# A nanobody against an actinomycete HIT domain protein

The target was a HIT domain-containing protein from Actinomycetes.

Target sequence: MVSYGEFREVAGEAPDTGPQRPRTPRRPGCPFCLIVCGRAPATVLREWPETIAIRPRHGGVTAGHVLVIPRVHVADVAEDPVVSAATMLRAAELAAEAGDCNVITSRGPSATQTVRHLHLHLVPRAEGDGLLLPWTAVRPAGT

Starting nanobody, numbered sequentially rather than by an antibody scheme: EVQLVESGGGLVQAGGSLRLSCVASGIDVRISYLAWYRQPPGNERDWVATIDIVKTNYADSVKGRFTVSRDNAKNTLYLQMNSLEPEDTATYYCWDRLVDIWGQGTLVTVSS

The predicted pose of the binder on its target:
């Protein structure tokens, strides 16, 4: 049940101090911030003013697997949708150069996120490559 | 090369209006996350307004007097300032949150 008072209470509040300035080199312990500022090594495949594309450190799950990462530090896809939109724009440009692919991002430990800096996996796909998605998984018998 | 250049500052009497411009190079203002900040003499920078792909937001002190807009063809962000008060005297900066870059600033002086 929604009363008019409840709807009014949750709507329309603007931030008092504006958006937080991103402080990417000042997030010690974030491996992607260190890569972005040049303090940690990575194989950089593409650069944009606001985004970087790198090779996964351990080779990825398929040939051509790319991580697309905003230079500003946000923890996940939900923290700042505008940062996420800009990151997805660059992932889409890369996807246009690839054949069949998935673009995947995870938020939180139940979704297997281990690095708390937004990154989009661009995962090239091929018939018979053996990678499962939630809707292509075969449930084991008795589950 | 990414660059933001502000202009349009100057001296104006209280109650007057000014329009500031922020011309962007090397980024696309259509998908940018841009903001105006101001630094009054001897003080820290204060947030004024933000514009993103969805909407604009304003600091309470400027609501109803200031309007942010963009011109995608000129790759430019504007700040229309009306009903100016001496307290609006500051150097005004534009800032791109996604690239974390500032312009050089443009000085606005509001005389009584």
């Amino acid at each position: 049940m929604v009363s008019y008072g409840e709807f009014r209470e949750v709507a329309g509040e603007a931030p008092d101090t504006g958006p937080q300035r991103p402080r990417t080199p000042r997030r010690p312990g974030c491996p992607f911030c260190l890569i972005v500022c040049g303090r940690a090594p990575a194989t950089v495949l593409r650069e944009w003013p606001e985004t970087i594309a790198i090779r996964p450190r351990h080779g990825g799950v398929t040939a051509g697997h790319v991580l697309v990462i905003p230079r500003v530090h946000v923890a996940d896809v939900a923290e700042d949708p505008v940062v996420s939109a800009a990151t997805m724009l660059r992932a889409a440009e890369l996807a246009a150069e690839a054949g069949d692919c998935n673009v995947i991002t995870s938020r939180g430990p139940s979704a297997t996120q281990t690095v708390r800096h937004l990154h989009l996996h661009l995962v090239p796909r091929a018939e018979g490559d053996g990678l499962l998605l939630p809707w292509t998984a075969v449930r084991p018998a008795g589950t | 090369e990414v660059q933001l250049v502000e202009s349009g500052g100057g001296l104006v009497q209280a109650g007057g209006s000014l329009r500031l411009s922020c011309v962007a190079s090397g980024i696309d203002v259509r998908i940018s996350y841009l903001a105006w900040y101001r630094q009054p003499p001897g003080n820290e920078r204060d947030w004024v307004a933000t514009i993103d792909i969805v909407k604009t937001n304003y600091a309470d002190s400027v609501k109803g007097r200031f309007t942010v807009s963009r011109d995608n063809a000129k790759n430019t962000l504007y700040l229309q300032m009306n009903s100016l008060e001496p307290e609006d005297t500051a150097t005004y900066y534009c800032w791109d949150r996604l690239v974390d870059i500032w312009g050089q600033g443009t000085l606005v002086t509001v005389s009584s």

All structures and binding outcomes described here were predicted by computer, and none was measured.

## The CDR3 loop

The first design changed L to E at position 98 and V to I at position 99, and was predicted to impair binding. In the parent, L98 rested against the target's E50, V83 and A86, and V99 against its P49 and E50. The mutant could not be placed reliably on the target. Glutamate may have suited this partly nonpolar, partly acidic site poorly, but the two mutations were not separated.

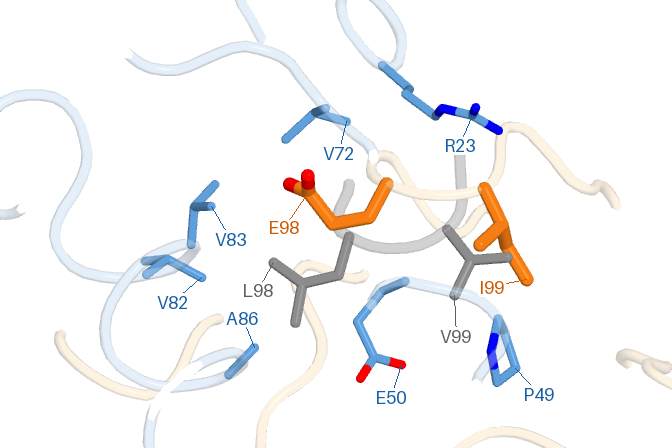
The mutations at 98 and 99 near target P49, E50, V83 and A86, with old side chains gray, new ones orange and target residues blue. Here and below, any dashes link polar atoms that lie close in one sampled model; the description keeps to bonds found in a majority of the models.

Changing R to K at position 97 of the same parent was predicted to be harmful. The arginine had formed a salt bridge with the target's D80 and a hydrogen bond to the backbone of its Q20. Lysine kept the charge but gave no dependable model of the complex, perhaps because it is shorter and offers fewer hydrogen-bonding directions.

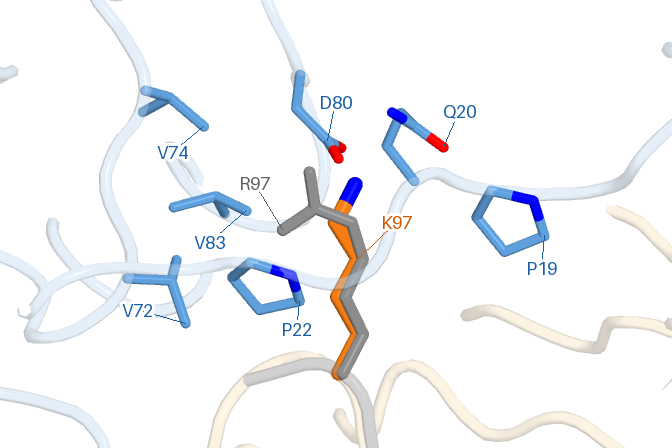
R to K at position 97, overlaid on the parent's pose, with target Q20 and D80.

R to L at position 97 was also predicted to impair binding. Leucine can form neither of arginine's polar links to the target, and the binder's position became uncertain.

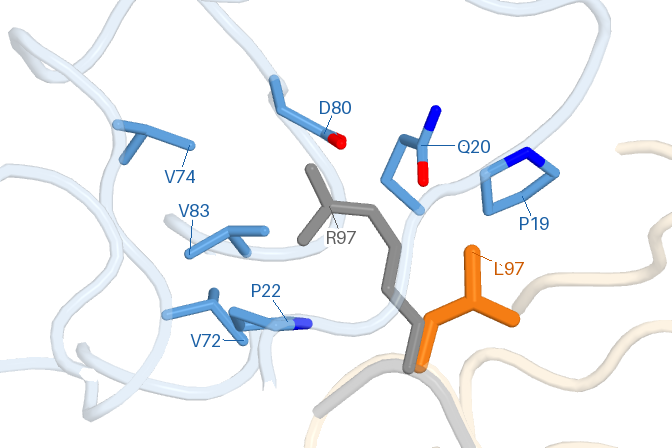
R to L at position 97, near target Q20 and D80.

The next design, L to G at position 98, was predicted to be harmful. Glycine removed the side chain that had covered the target's E50, V83 and A86, and no clear binding mode emerged. Lost packing and a more flexible loop were both plausible causes. The starting nanobody remained the parent.

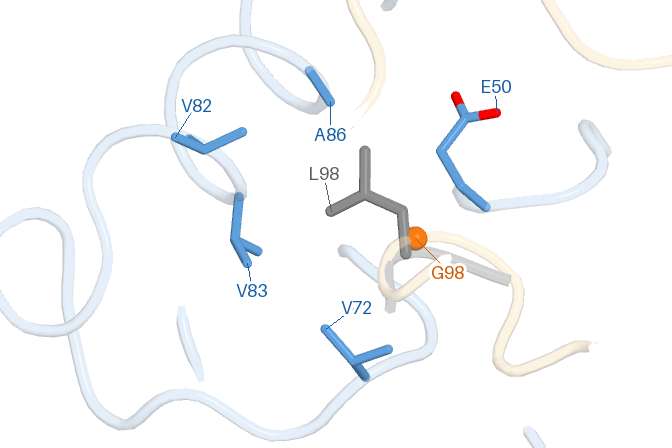
L to G at position 98, overlaid on the parent's pose, with target E50, V83 and A86.

## CDR1 and CDR2 around target V82

V to L at position 54, in CDR2, was predicted to improve binding. Valine had made no lasting contact, whereas leucine lay against V82, on a target helix, in a shifted pose. Its extra carbon probably brought this nonpolar surface within reach. This design became the parent.

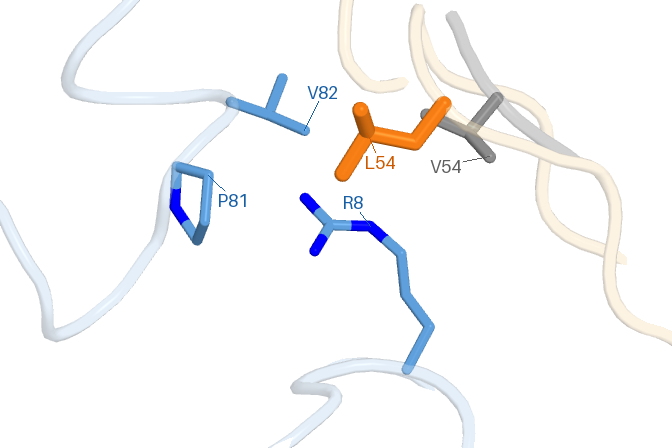
V to L at position 54, beside target P81 and V82.

Combining Y to R at position 33 with D to N at position 52 was predicted to impair binding severely. In CDR1, Y33 had touched the target's P19, D80 and V82 and hydrogen-bonded to D80, while the binder's D52 had leaned on V82. The double mutant had no trustworthy pose. Arginine might have paired with D80 but lacks tyrosine's aromatic ring, although this design alone could not assign the loss to either mutation.

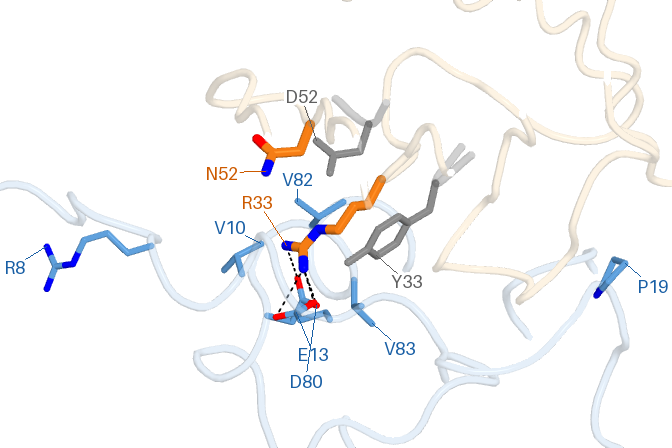
The mutations at 33 and 52, with target P19, D80, V82 and V83.

## CDR3 beside target D80 and V83

L to G at position 98, now in the parent carrying L54, was predicted to be very harmful. Leucine had contacted the target's E50 and V83, and without it the complex was again poorly defined. The added CDR2 contact apparently could not compensate.

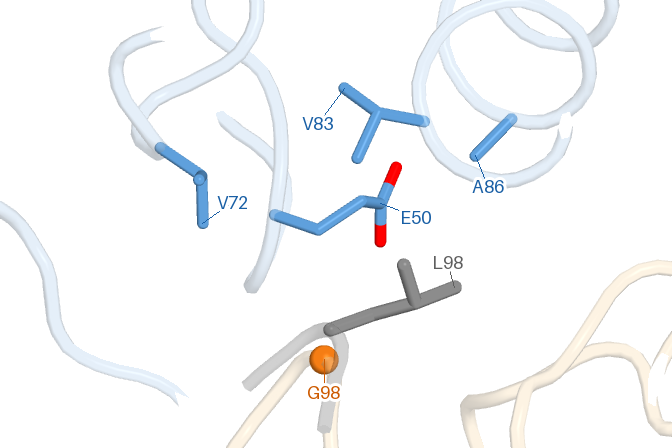
L to G at position 98, near target E50, V83 and A86.

In this parent, R to K at position 97 was predicted to impair binding. Lysine retained the salt bridge to the target's D80 but lost arginine's hydrogen bond to the Q20 backbone and its contact with P22. The binder shifted, its Y33 lost both packing and a hydrogen bond with D80, and its Y37 lost a hydrogen bond to the target's P19 backbone. Arginine therefore seemed to supply a geometry that charge alone could not reproduce.

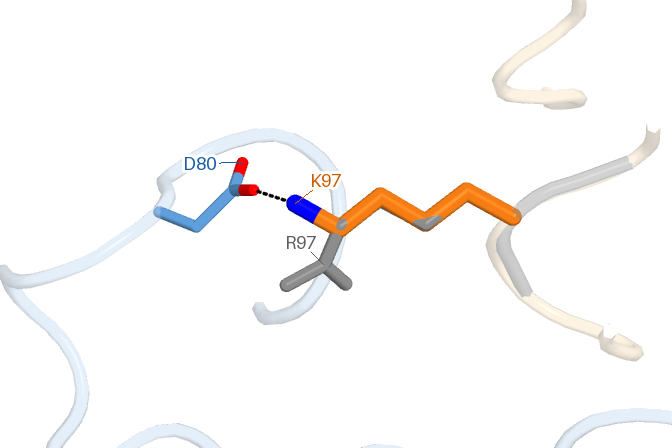
R to K at position 97 and target D80, with the parent overlaid on the new pose.

## The flank of CDR2

T to I at position 56 was predicted to be harmful. Neither residue touched the target consistently, but the pose moved. The binder's I27 and I53 gained contacts with target P49 and V82, respectively, and its D60 no longer lay near the like-charged target D16. Meanwhile, its Y37 lost the hydrogen bond to P19, and its W47 left D16. This mixed exchange offered no clear explanation, and threonine was retained.

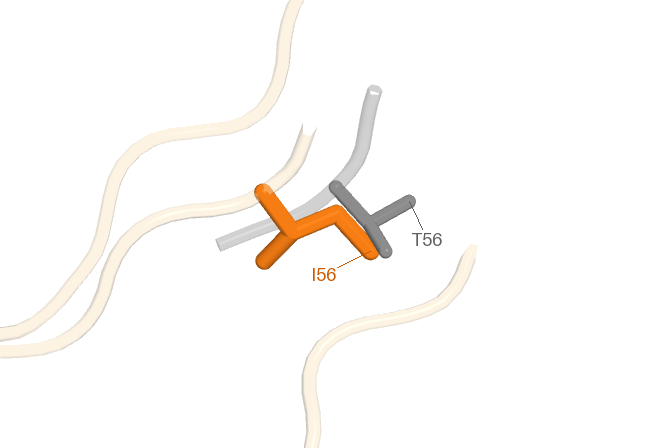
T to I at position 56, with no target residue close enough to be drawn.

## CDR3 and CDR1 along the target helix

A design with R to I at position 97 and L to G at position 98 was predicted to impair binding greatly. It removed the side chains that had engaged the target's Q20, P22, D80, E50 and V83, and no reliable pose remained. Glycine at 98 had already been very harmful alone, so isoleucine's share was unknown.

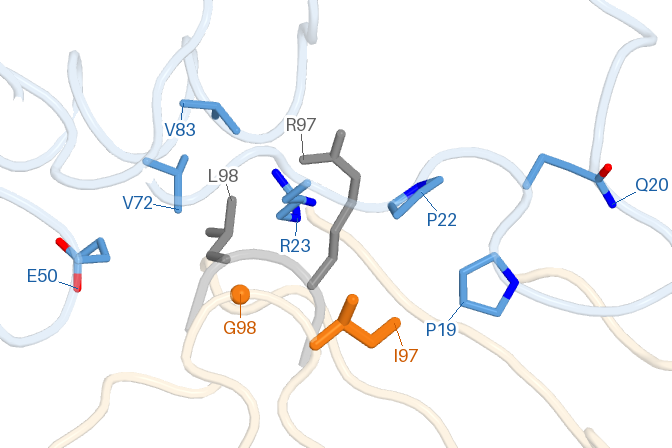
The mutations at 97 and 98, with target Q20, P22, E50 and V83.

I to L at position 31, together with R to T at position 97, was predicted to be very harmful. I31 had nestled against the target's A86 and L89, and R97 had bridged to its D80. The mutant's placement was unresolved. Short, uncharged threonine was the likelier cause, given the other results at 97, but leucine at 31 was not tested alone.

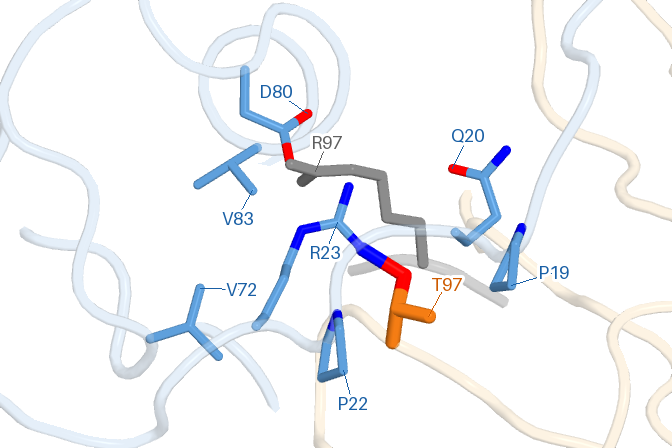
R to T at position 97, near target Q20, P22 and D80.

The mutation S to D at position 32, in CDR1, was predicted to be helpful. Serine had no persistent contact, and aspartate only grazed the target's V82. As the binder shifted, its Y37 lost the hydrogen bond to target P19, and its W47 parted from target D16 and T17. These changes did not explain the gain, though they suggested that those framework contacts were dispensable. D32 joined L54 in the new parent.

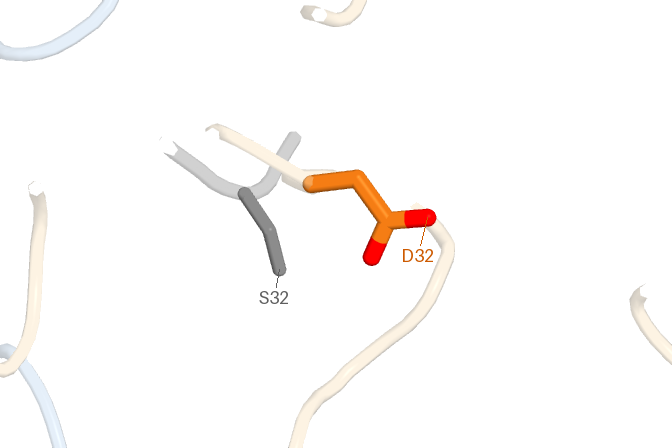
S to D at position 32, with no target residue near enough to show.

L to I at position 98 was predicted to impair binding sharply. Leucine had fitted against the target's E50, V83 and A86, yet its isomer yielded no credible complex. Isoleucine is similarly hydrophobic but branches closer to the backbone, so the site appeared to select for shape as well.

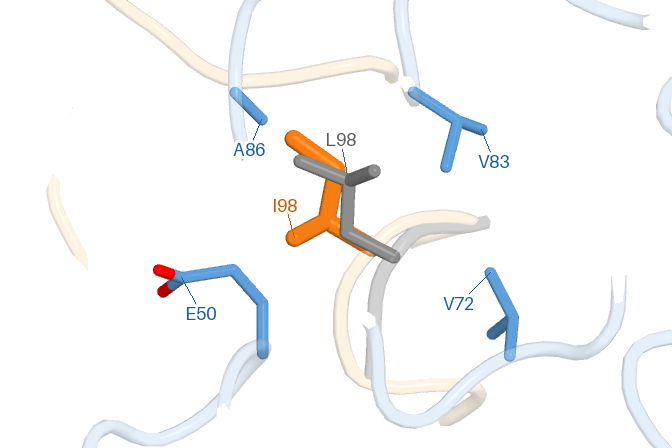
L to I at position 98, overlaid on the parent's pose, with target E50, V83 and A86.

## The rim and center of the V82 patch

Changing D to V at position 32 and N to E at position 57 was predicted to improve binding. Valine, like aspartate, only brushed the target's V82, and neither residue at 57, in CDR2, made a stable contact. The pose shifted, and the binder's R97 gained a contact with target V72. The benefit may have been indirect and could not be credited to either mutation, but it showed that position 32 did not require a negative charge. Both mutations were carried forward.

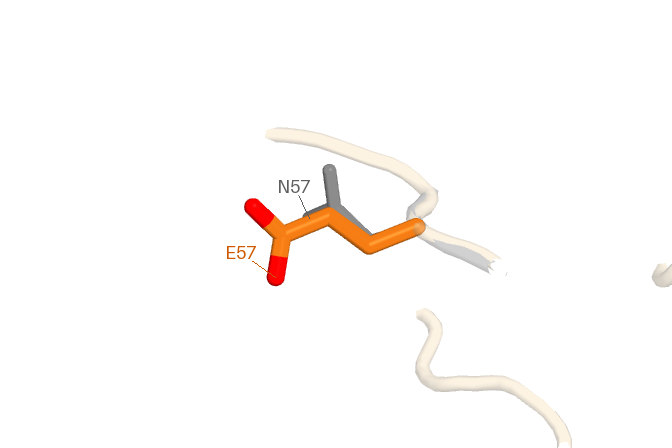
N to E at position 57, with the parent overlaid on the new pose and no target residue in range.

Y to L at position 33 with V to Y at position 99 was predicted to be highly harmful. Y33 had hydrogen-bonded to the target's D80 and covered D80, V82 and V83. V99 had touched the target's P49 and E50, with a backbone hydrogen bond to its R26. The mutant found no convincing pose. Leucine lacks the hydroxyl and ring of Y33, and tyrosine may have crowded position 99, so either could have been responsible.

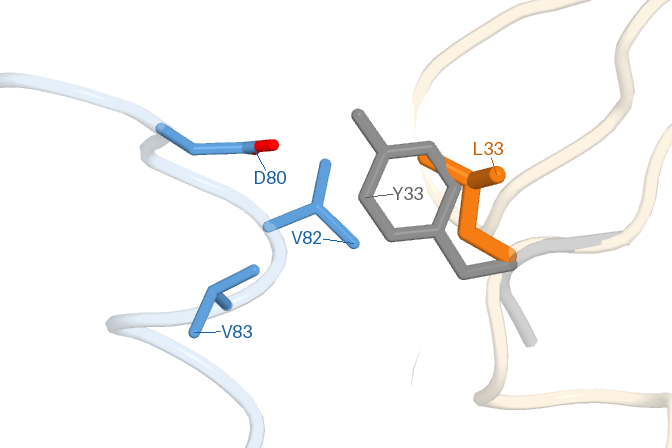
Y to L at position 33, overlaid on the parent's pose, with target D80, V82 and V83.

On its own, D to N at position 52 was predicted to improve binding, and it was kept. Both residues lay against the target's V82, while the pose shifted and the binder's R97 lost its contact with V72. A neutral amide probably cost less to place against a nonpolar side chain than a carboxylate did. The result also pointed to arginine at 33 as the problem in the earlier pairing, although the parents differed.

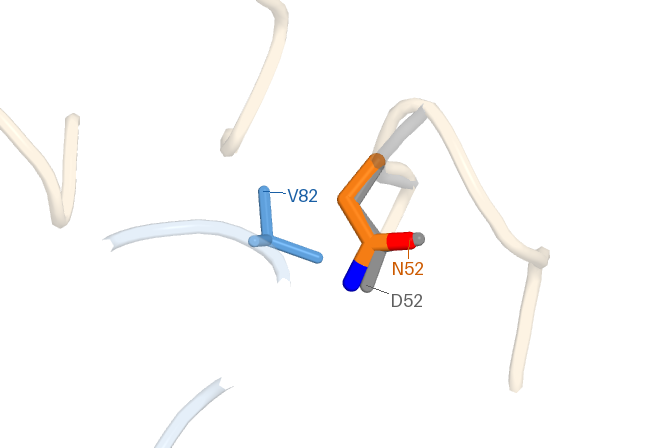
D to N at position 52 and target V82, with the parent overlaid on the new pose.

## What the target favored

The best design carried V32, N52, L54 and E57. It was predicted to bind far better than the starting nanobody, with a confidently modelled interface.

Its sequence: EVQLVESGGGLVQAGGSLRLSCVASGIDVRIVYLAWYRQPPGNERDWVATINILKTEYADSVKGRFTVSRDNAKNTLYLQMNSLEPEDTATYYCWDRLVDIWGQGTLVTVSS

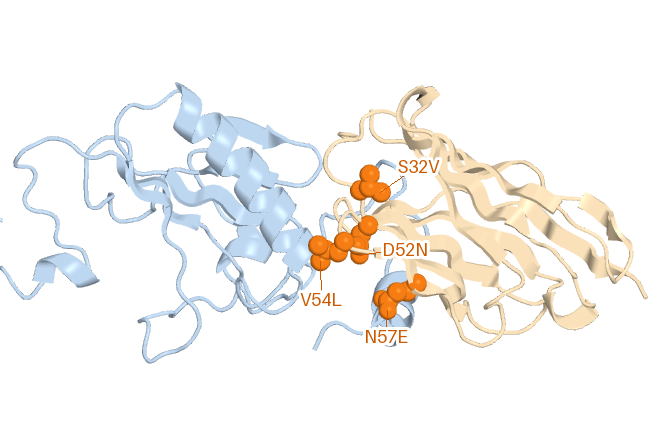
The final complex, with the target pale blue, the binder pale orange and side chains that differ from the start as orange spheres.

The predictions favored an interface centered on the target's D80 and the nonpolar helix face that follows it. Binder position 97 called for arginine, paired with D80, and position 98 for leucine, against E50, V83 and A86. Tyrosine at 33 both hydrogen-bonded to D80 and covered V82 and V83, although it was only ever replaced in double mutants. Around target V82, the preference was for a longer hydrophobic side chain at 54 and a neutral one at 52, flanking the binder's I53.

Further contacts surrounded this core, none tested by a single mutation. The binder's I31 met target A86 and L89, and its V99 met P49 and E50. Its D28, R30 and D100 formed salt bridges with target R90, E93 and R26, respectively.

The predictions argued against replacing R97, even with lysine, against replacing L98, even with isoleucine, and against isoleucine at 56. Positions 32 and 57 accepted change, but their contacts revealed no specific side-chain requirement.